# Mutating a helical minibinder against a Hymenobacter DUF5675 protein

The target, a DUF5675 family protein from Hymenobacter: MTKAELELRRHAPAHGGILGELFLNGTFVCYTLERVGVAIPADVYQVLLNVSPKFRKLMPLLVGPRVPAKWGVRLHCGTKPADSDACVLVGLAQLPAQPKIYKSVEAFERLMGLLIGFEAITLTVR

The starting binder, 75 residues long: MTPTEADMALYQDLAAMYADLQRLKAKKERMLRENEGSEIAGSIRTEIRWIEQDMASNLEMMAEAVERMEARARQ

The predicted pose of the binder on its target:
């Protein structure tokens, strides 16, 4: 049993941001936020838990045919679209009109706690 | 709930979260002092930076909620 299937369900872009919802094996985990213009394409990604050289912290890395590992695209903390440079930001709550997310540190820790035990993790971005 | 009641509730939630973040930051700063020079110090510094980002975002959202409430009061 050892596979995790993450799914990112995006909403329509608005005001420079793309809000979304992240599910693990069909169960809601958190909200997401991405920046219009730089967000990764809809695709299926391998998710690797490894240490970010930039952050010196274990984090999920997203790797796909159009997003090579060397680009360093990850799920991580942040609250507004400008905090994302292709990365997927995570949060436990959202303000849709801005857009913003918040409780980002708590969301990241929750997500890592859920992922750490799986041998294989994929992310489908819709 | 009126828009002003919603903004007050949001303000209060953000303020409570800010207080929690202050406590968490203080805890992480103690851990950093205890681990200065070790391999995990970089991870702790990243955690502190992320907490500071959440705190700054909270203050910004609280200020925006206040401005919305004040604007409605001028109507």

The site combines a hydrophobic patch (Phe55, Met59, Cys77, Phe108), the start of a helix at Ser104 and Val105, and a strand surface carrying Leu95 and Tyr102, with lysines scattered around them. The binder's second helix puts Trp50 on the patch and Asp54 at the helix start, while its first lays Leu10, Leu14 and Met17 along the strand surface.

Each design mutates the best one so far, the template. Every structure and binding outcome here is computed, not measured.

## Ser43Thr + Glu64Gln

This pair comes out far behind in the prediction. In the template's second helix, Ser43 grazes target Arg56 and Lys57, and Glu64 forms a salt bridge with target Lys100. The variant has no reliable pose. Neutralizing Glu64 is a plausible cause, but the two mutations cannot be separated.

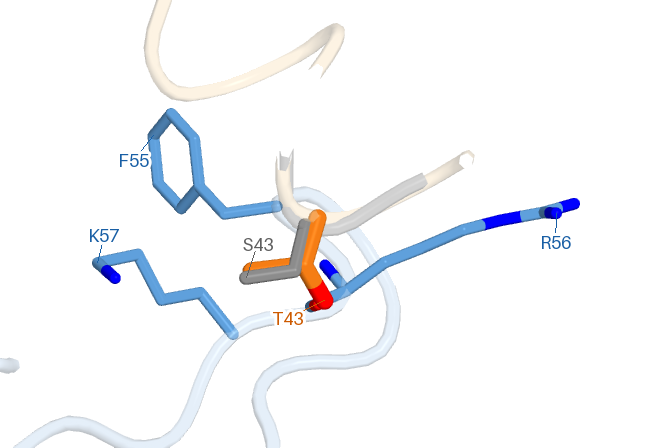
Ser43Thr overlaid on the template pose near Phe55, Arg56 and Lys57, with the old side chain gray, the new orange and target residues blue. These views use one predicted model apiece and draw its polar contacts as dashes; a bond that most other predictions lack is treated as absent in the text.

## Leu14Val

Computed binding goes down with Leu14Val. The binder's leucine rests against target Tyr102, and the valine design cannot be placed with confidence. A shorter, beta-branched side chain may reach the ring less well, and it is less at home in a helix.

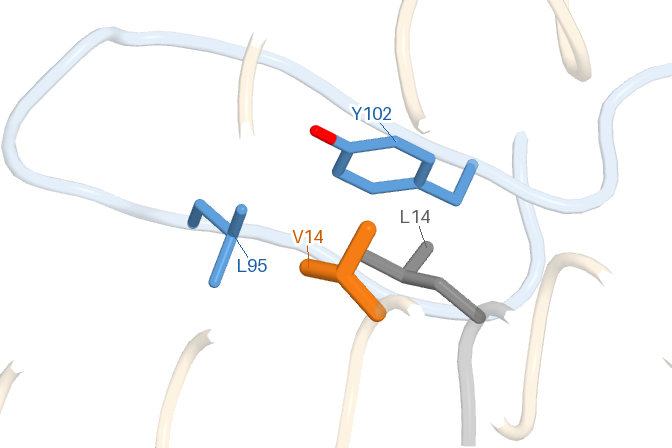
Leu14Val beside target Leu95 and Tyr102.

## Ser43Trp + Glu60Met

Together these send computed binding sharply down. A bulky indole replaces the small serine beside target Arg56 and Lys57, while methionine removes the charge that pairs Glu60 with target Lys100. Either could be responsible, and there is no dependable pose to consult.

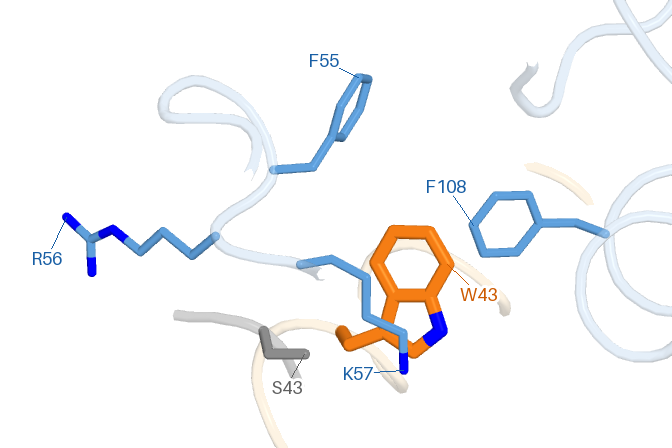
Ser43Trp among target Phe55, Arg56, Lys57 and Phe108.

## Asp54Ala

The prediction puts Asp54Ala far behind. Asp54 hydrogen-bonds to the backbone of target Ser104 and Val105 and touches Val105. Alanine's side chain cannot make such bonds, and no convincing pose emerges, which suggests that they help locate the binder.

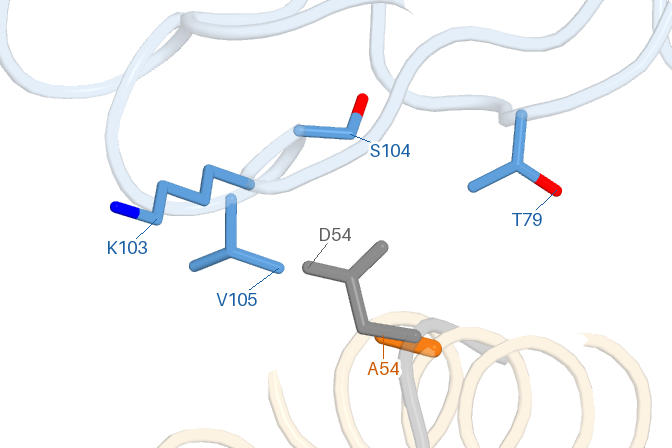
Asp54Ala overlaid on the template pose near target Thr79, Lys103, Ser104 and Val105.

## Glu64Tyr

With Glu64Tyr, computed binding drops steeply. Tyrosine cannot reproduce the salt bridge to target Lys100, and the binder's placement becomes uncertain. As a lone mutation, this points more directly to a need for the acid.

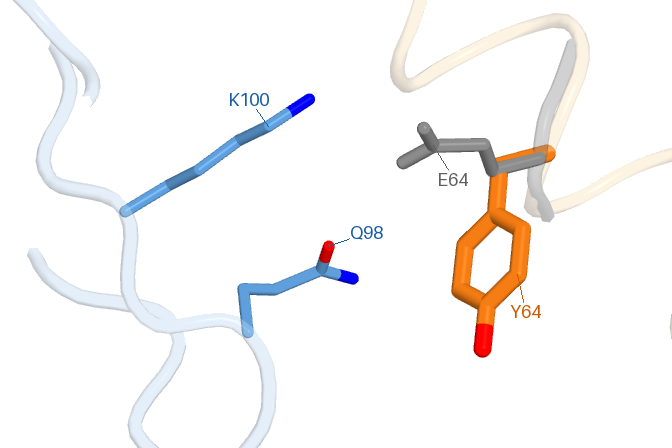
Glu64Tyr overlaid on the template pose near target Gln98 and Lys100.

## Asp54Glu

Asp54Glu comes out far ahead in the prediction and becomes the template. Glutamate keeps the backbone hydrogen bonds to target Ser104 and Val105, adds one to the backbone of Lys103, and lies against that whole stretch.

The first turn of a helix exposes backbone NH groups and carries a partial positive charge, making it a natural seat for a carboxylate. The extra methylene probably lets the acid settle into it more comfortably.

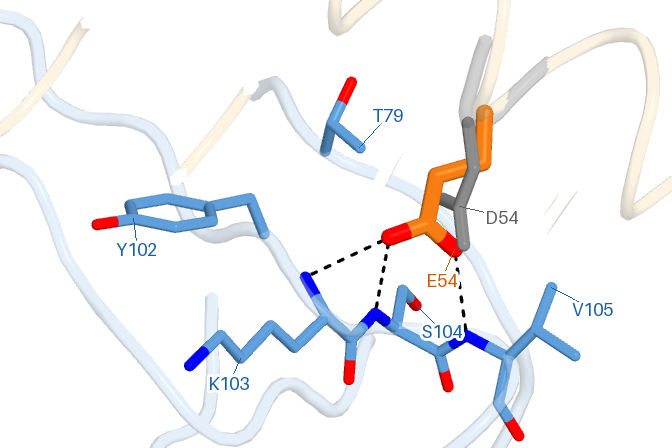
Asp54Glu with target Thr79 and Tyr102 through Val105.

## Glu64Tyr on the Glu54 template

Repeated here, Glu64Tyr again falls far behind in the prediction. Glu64 still pairs with target Lys100 in the template, and the tyrosine design finds no reliable pose. The improvement at position 54 apparently cannot cover this loss.

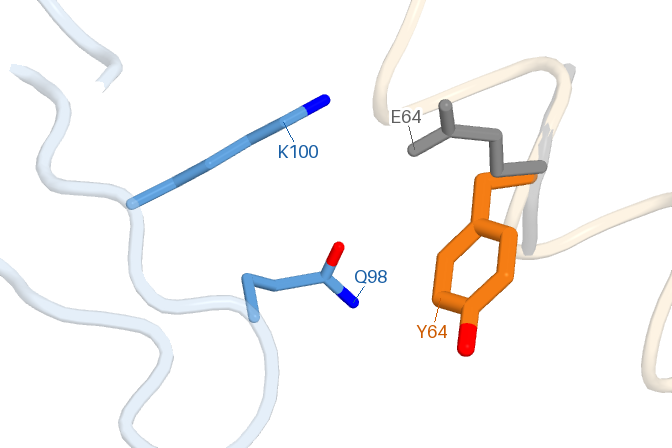
Glu64Tyr overlaid on the Glu54 template's pose near target Gln98 and Lys100.

## Leu14Phe

Leu14Phe takes computed binding a long way down. Phenylalanine keeps the contact with target Tyr102 and also reaches Leu95, but binder Leu10 loses its packing against both, and binder Asp13 loses the hydrogen bond it makes to Tyr102 in the template. The larger ring seems to gain contact at its neighbours' expense.

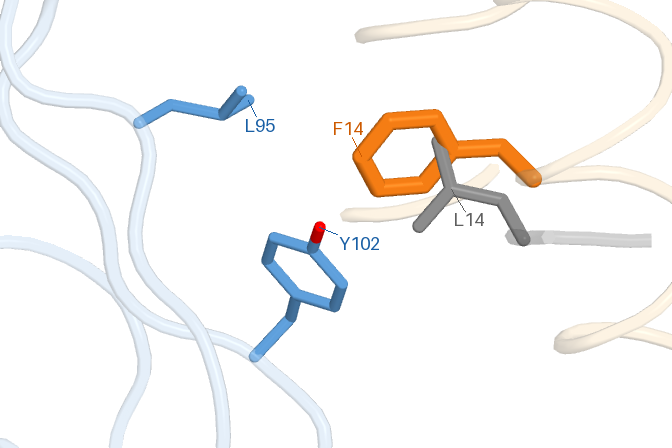
Leu14Phe beside target Leu95 and Tyr102.

## Leu14Arg

Arginine at position 14 lands far behind in the prediction. A long, charged side chain replaces the compact leucine on target Tyr102, and no trustworthy pose results. It presumably fits this snug hydrophobic contact poorly.

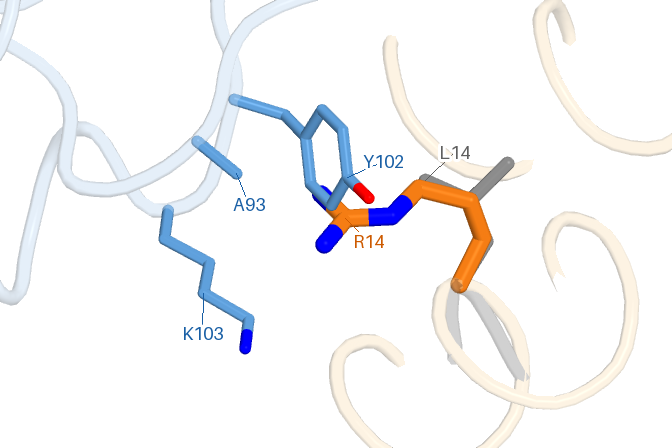
Leu14Arg overlaid on the template pose near target Ala93, Tyr102 and Lys103.

## Leu14Ala + Glu60Tyr

Computed binding falls heavily for this pair. Alanine removes most of the side chain that meets target Tyr102, whereas Glu60 only brushes target Lys100 in this template. That makes Leu14Ala the likelier cause, though a double mutant without a dependable pose cannot settle it.

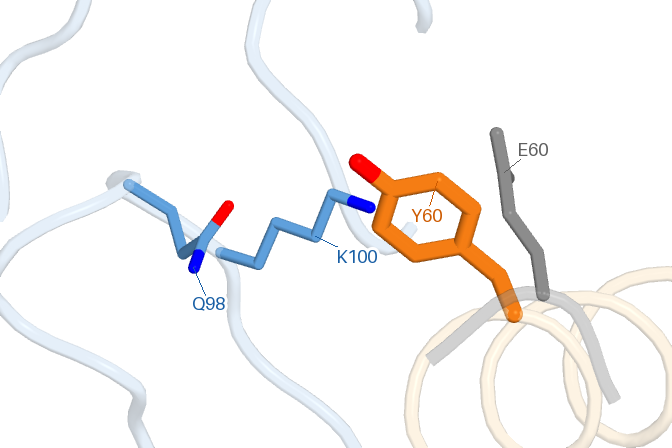
Glu60Tyr overlaid on the template pose near target Gln98 and Lys100.

## Leu14His

Leu14His comes out behind in the prediction. Histidine still meets target Tyr102, but binder Leu10 loses that ring, and Asp13 loses both its hydrogen bond to it and its salt bridge to target Lys103. On the second helix, Ser43, Trp50 and Glu54 gain contacts with target Lys57, His76 and Thr79 respectively, apparently too little to compensate.

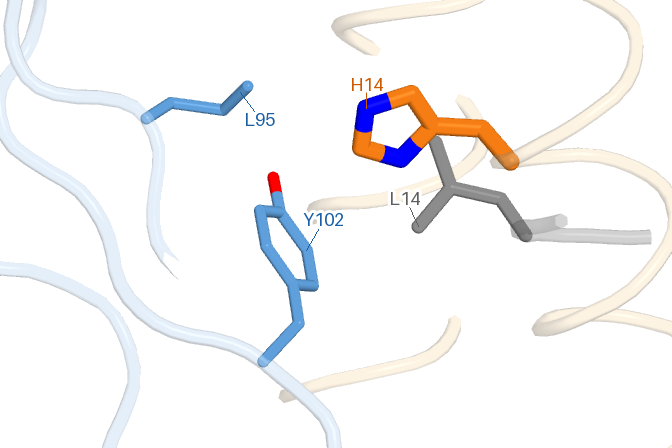
Leu14His beside target Leu95 and Tyr102.

## Glu54Ser

Glu54Ser lowers computed binding greatly, and the pose becomes uncertain. Serine can hydrogen-bond, but it is uncharged and probably too short to replace glutamate along the target backbone from Lys103 to Val105.

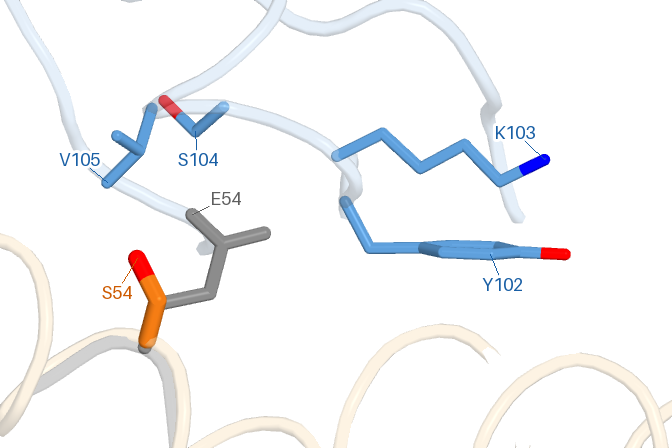
Glu54Ser overlaid on the template pose near target Tyr102 through Val105.

## Leu14Phe + Arg68Glu

This combination trails far behind in the prediction. Phe14 touches target Tyr102, but Leu10 and Asp13 lose their hold on that residue, and Asp13 its bridge to target Lys103. Arg68 only skims target Gln98, and Glu68 makes no lasting contact.

Binder Ser43 gains a hydrogen bond to Lys57, and Glu60 a salt bridge to Lys100. Still, the result resembles Leu14Phe alone, so the phenylalanine may be enough to explain it.

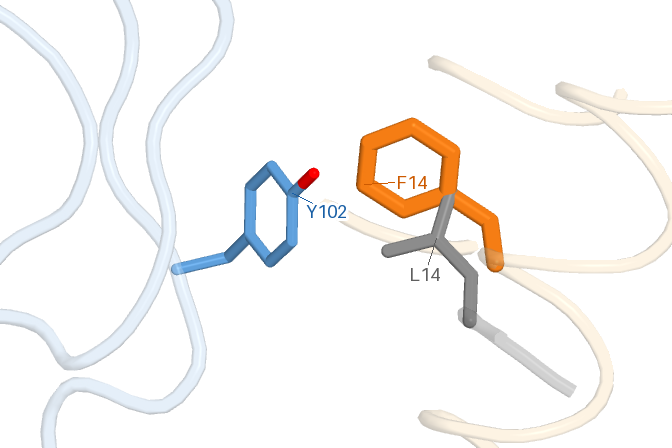
Leu14Phe against target Tyr102.

## Glu54Gln

Computed binding plunges with Glu54Gln. Glutamine has glutamate's reach and could in principle bond to the same target backbone, yet the design has no reliable pose. With shape so nearly preserved, the negative charge looks like the important property.

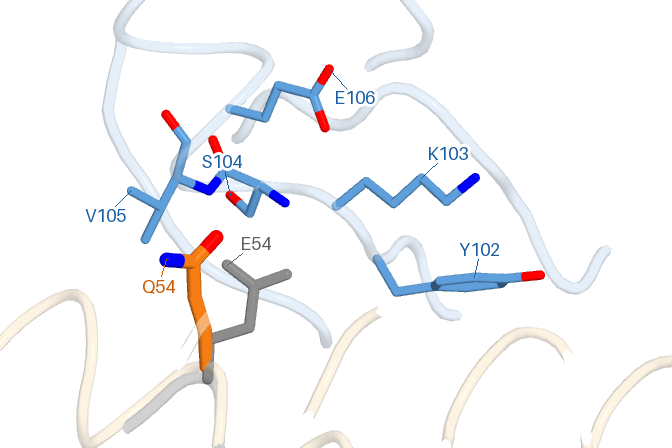
Glu54Gln overlaid on the template pose near target Tyr102 through Glu106.

## Glu47Tyr

The prediction leaves Glu47Tyr far behind. Glu47, on the second helix, lies against target Lys57 and pairs with its charge. Tyrosine instead contacts target Val105 and Glu109, hydrogen-bonding to the latter, while binder Glu54 loses its packing against Val105. Ser43 picks up a hydrogen bond to Lys57, seemingly a poor substitute for the salt bridge.

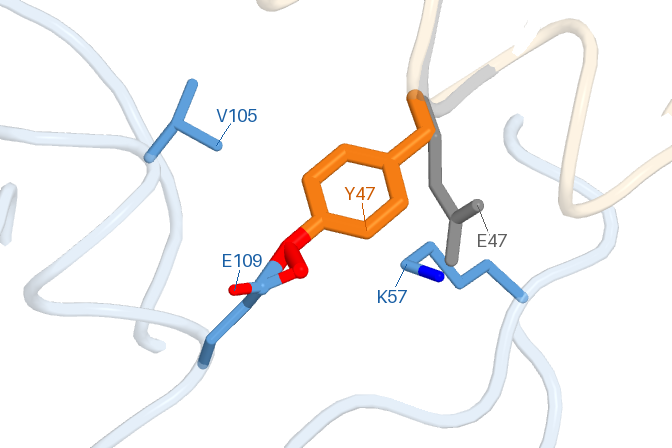
Glu47Tyr with target Lys57, Val105 and Glu109.

## Glu54Val

With valine at position 54, computed binding goes far down. Its side chain offers neither charge nor hydrogen bonds to the start of the target helix, and the binder cannot be confidently placed. Hydrophobic character alone appears insufficient here.

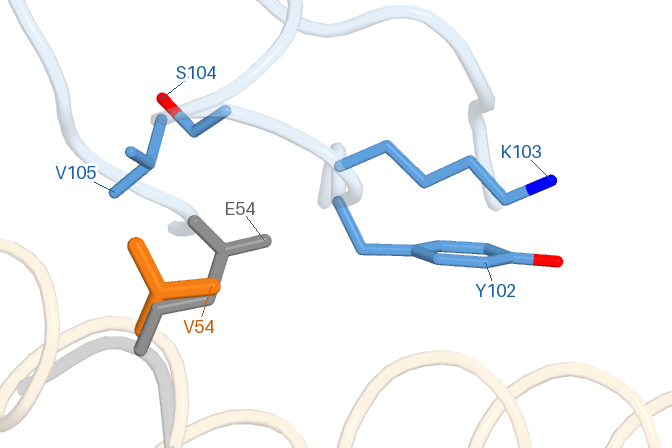
Glu54Val overlaid on the template pose near target Tyr102 through Val105.

## Leu24Arg + Met61Phe

This pair comes out ahead in the prediction, and both mutations join the template. On the first helix, Leu24 hardly reaches target Val105 and Glu109, whereas arginine forms a salt bridge with Glu109.

On the second helix, Met61 lies against target Lys100 and Tyr102. Phenylalanine keeps Lys100 and trades Tyr102 for Thr79 and Lys80, while binder Glu60 gains a salt bridge to Lys80. Better charge pairing and a ring against the lysines' aliphatic stems could both help, but neither mutation is tested alone.

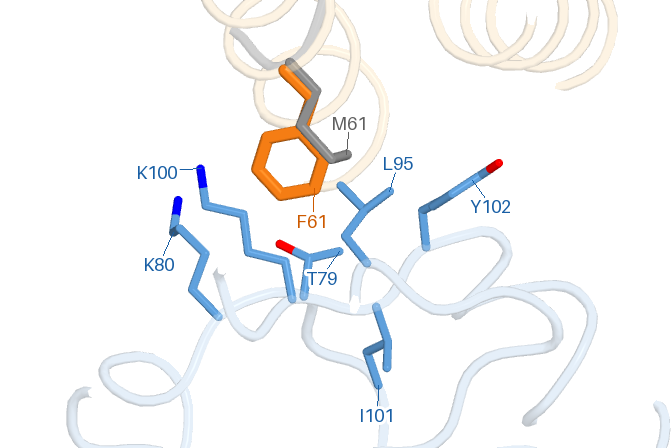
Met61Phe among target Thr79, Lys80, Leu95, Lys100, Ile101 and Tyr102.

## Met17Asn

Computed binding goes up with Met17Asn, which is carried forward. Both side chains rest against target Lys103. Elsewhere, binder Leu21 gains contact with target Val105, and Thr46 loses contact with target Lys57. A smaller polar residue may suit the lysine's surroundings, but the contacts do not clearly explain the gain.

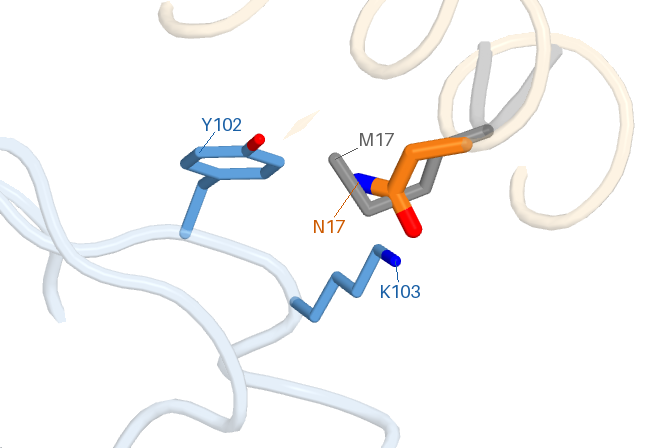
Met17Asn beside target Tyr102 and Lys103.

## Glu47Asp

Glu47Asp comes out about level in the prediction, so the template keeps glutamate. Aspartate retains the salt bridge to target Lys57 but no longer packs against it. Binder Thr46 regains that lysine, and Ser43 makes a backbone-to-backbone hydrogen bond with target Arg56. Set beside the tyrosine result, this suggests that charge matters more than length here.

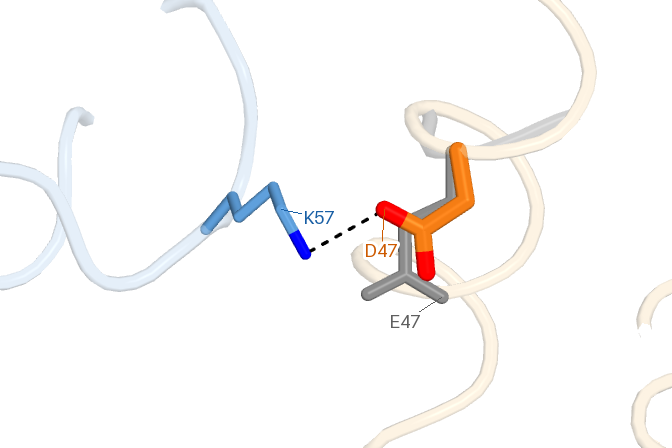
Glu47Asp beside target Lys57.

## Asp54Glu + Leu24Arg + Met61Phe + Met17Asn

The best design carries these four mutations and finishes far ahead of the start in the prediction, with a confidently modelled interface.

Its sequence: MTPTEADMALYQDLAANYADLQRRKAKKERMLRENEGSEIAGSIRTEIRWIEQEMASNLEFMAEAVERMEARARQ

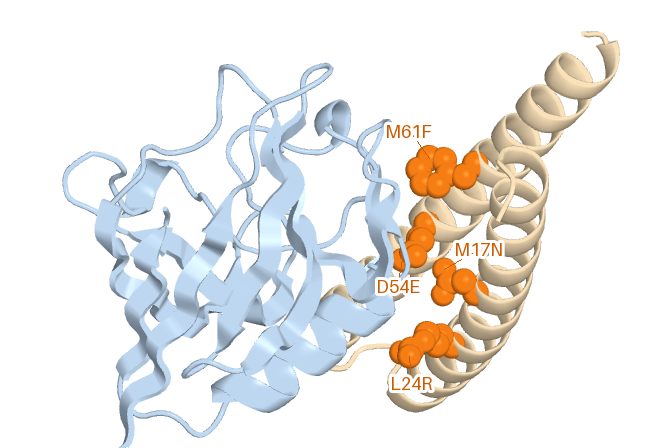
The final complex, with the target pale blue, the binder pale orange and the mutated side chains as orange spheres.

## What this target wants from a binder

The predictions favor, above all, glutamate at binder position 54, bonded to the target backbone from Lys103 to Val105. Aspartate serves much less well, and every neutral replacement tried leaves the pose uncertain. Nearby, binder Trp50 covers the hydrophobic patch, Thr46 and Ser57 hydrogen-bond to target Phe55 and Thr79, and Leu21 and Ile51 meet Val105. These positions are never mutated, so their importance is inferred from contacts alone.

At target Tyr102, the predictions favor leucine at binder position 14, flanked by Leu10 and Asp13. Smaller or charged replacements fall behind, and aromatic ones cost those neighbours their contacts.

They also favor acids facing the target's lysines: glutamate or aspartate at 47 for Lys57, and glutamate at 64 for Lys100. Arg24, facing target Glu109, and Phe61, against Thr79, Lys80 and Lys100, are favored as a pair, and asparagine is preferred to methionine at 17. The changes to avoid, on this computed evidence, are removing the charge at 47, 54 or 64 and resizing Leu14.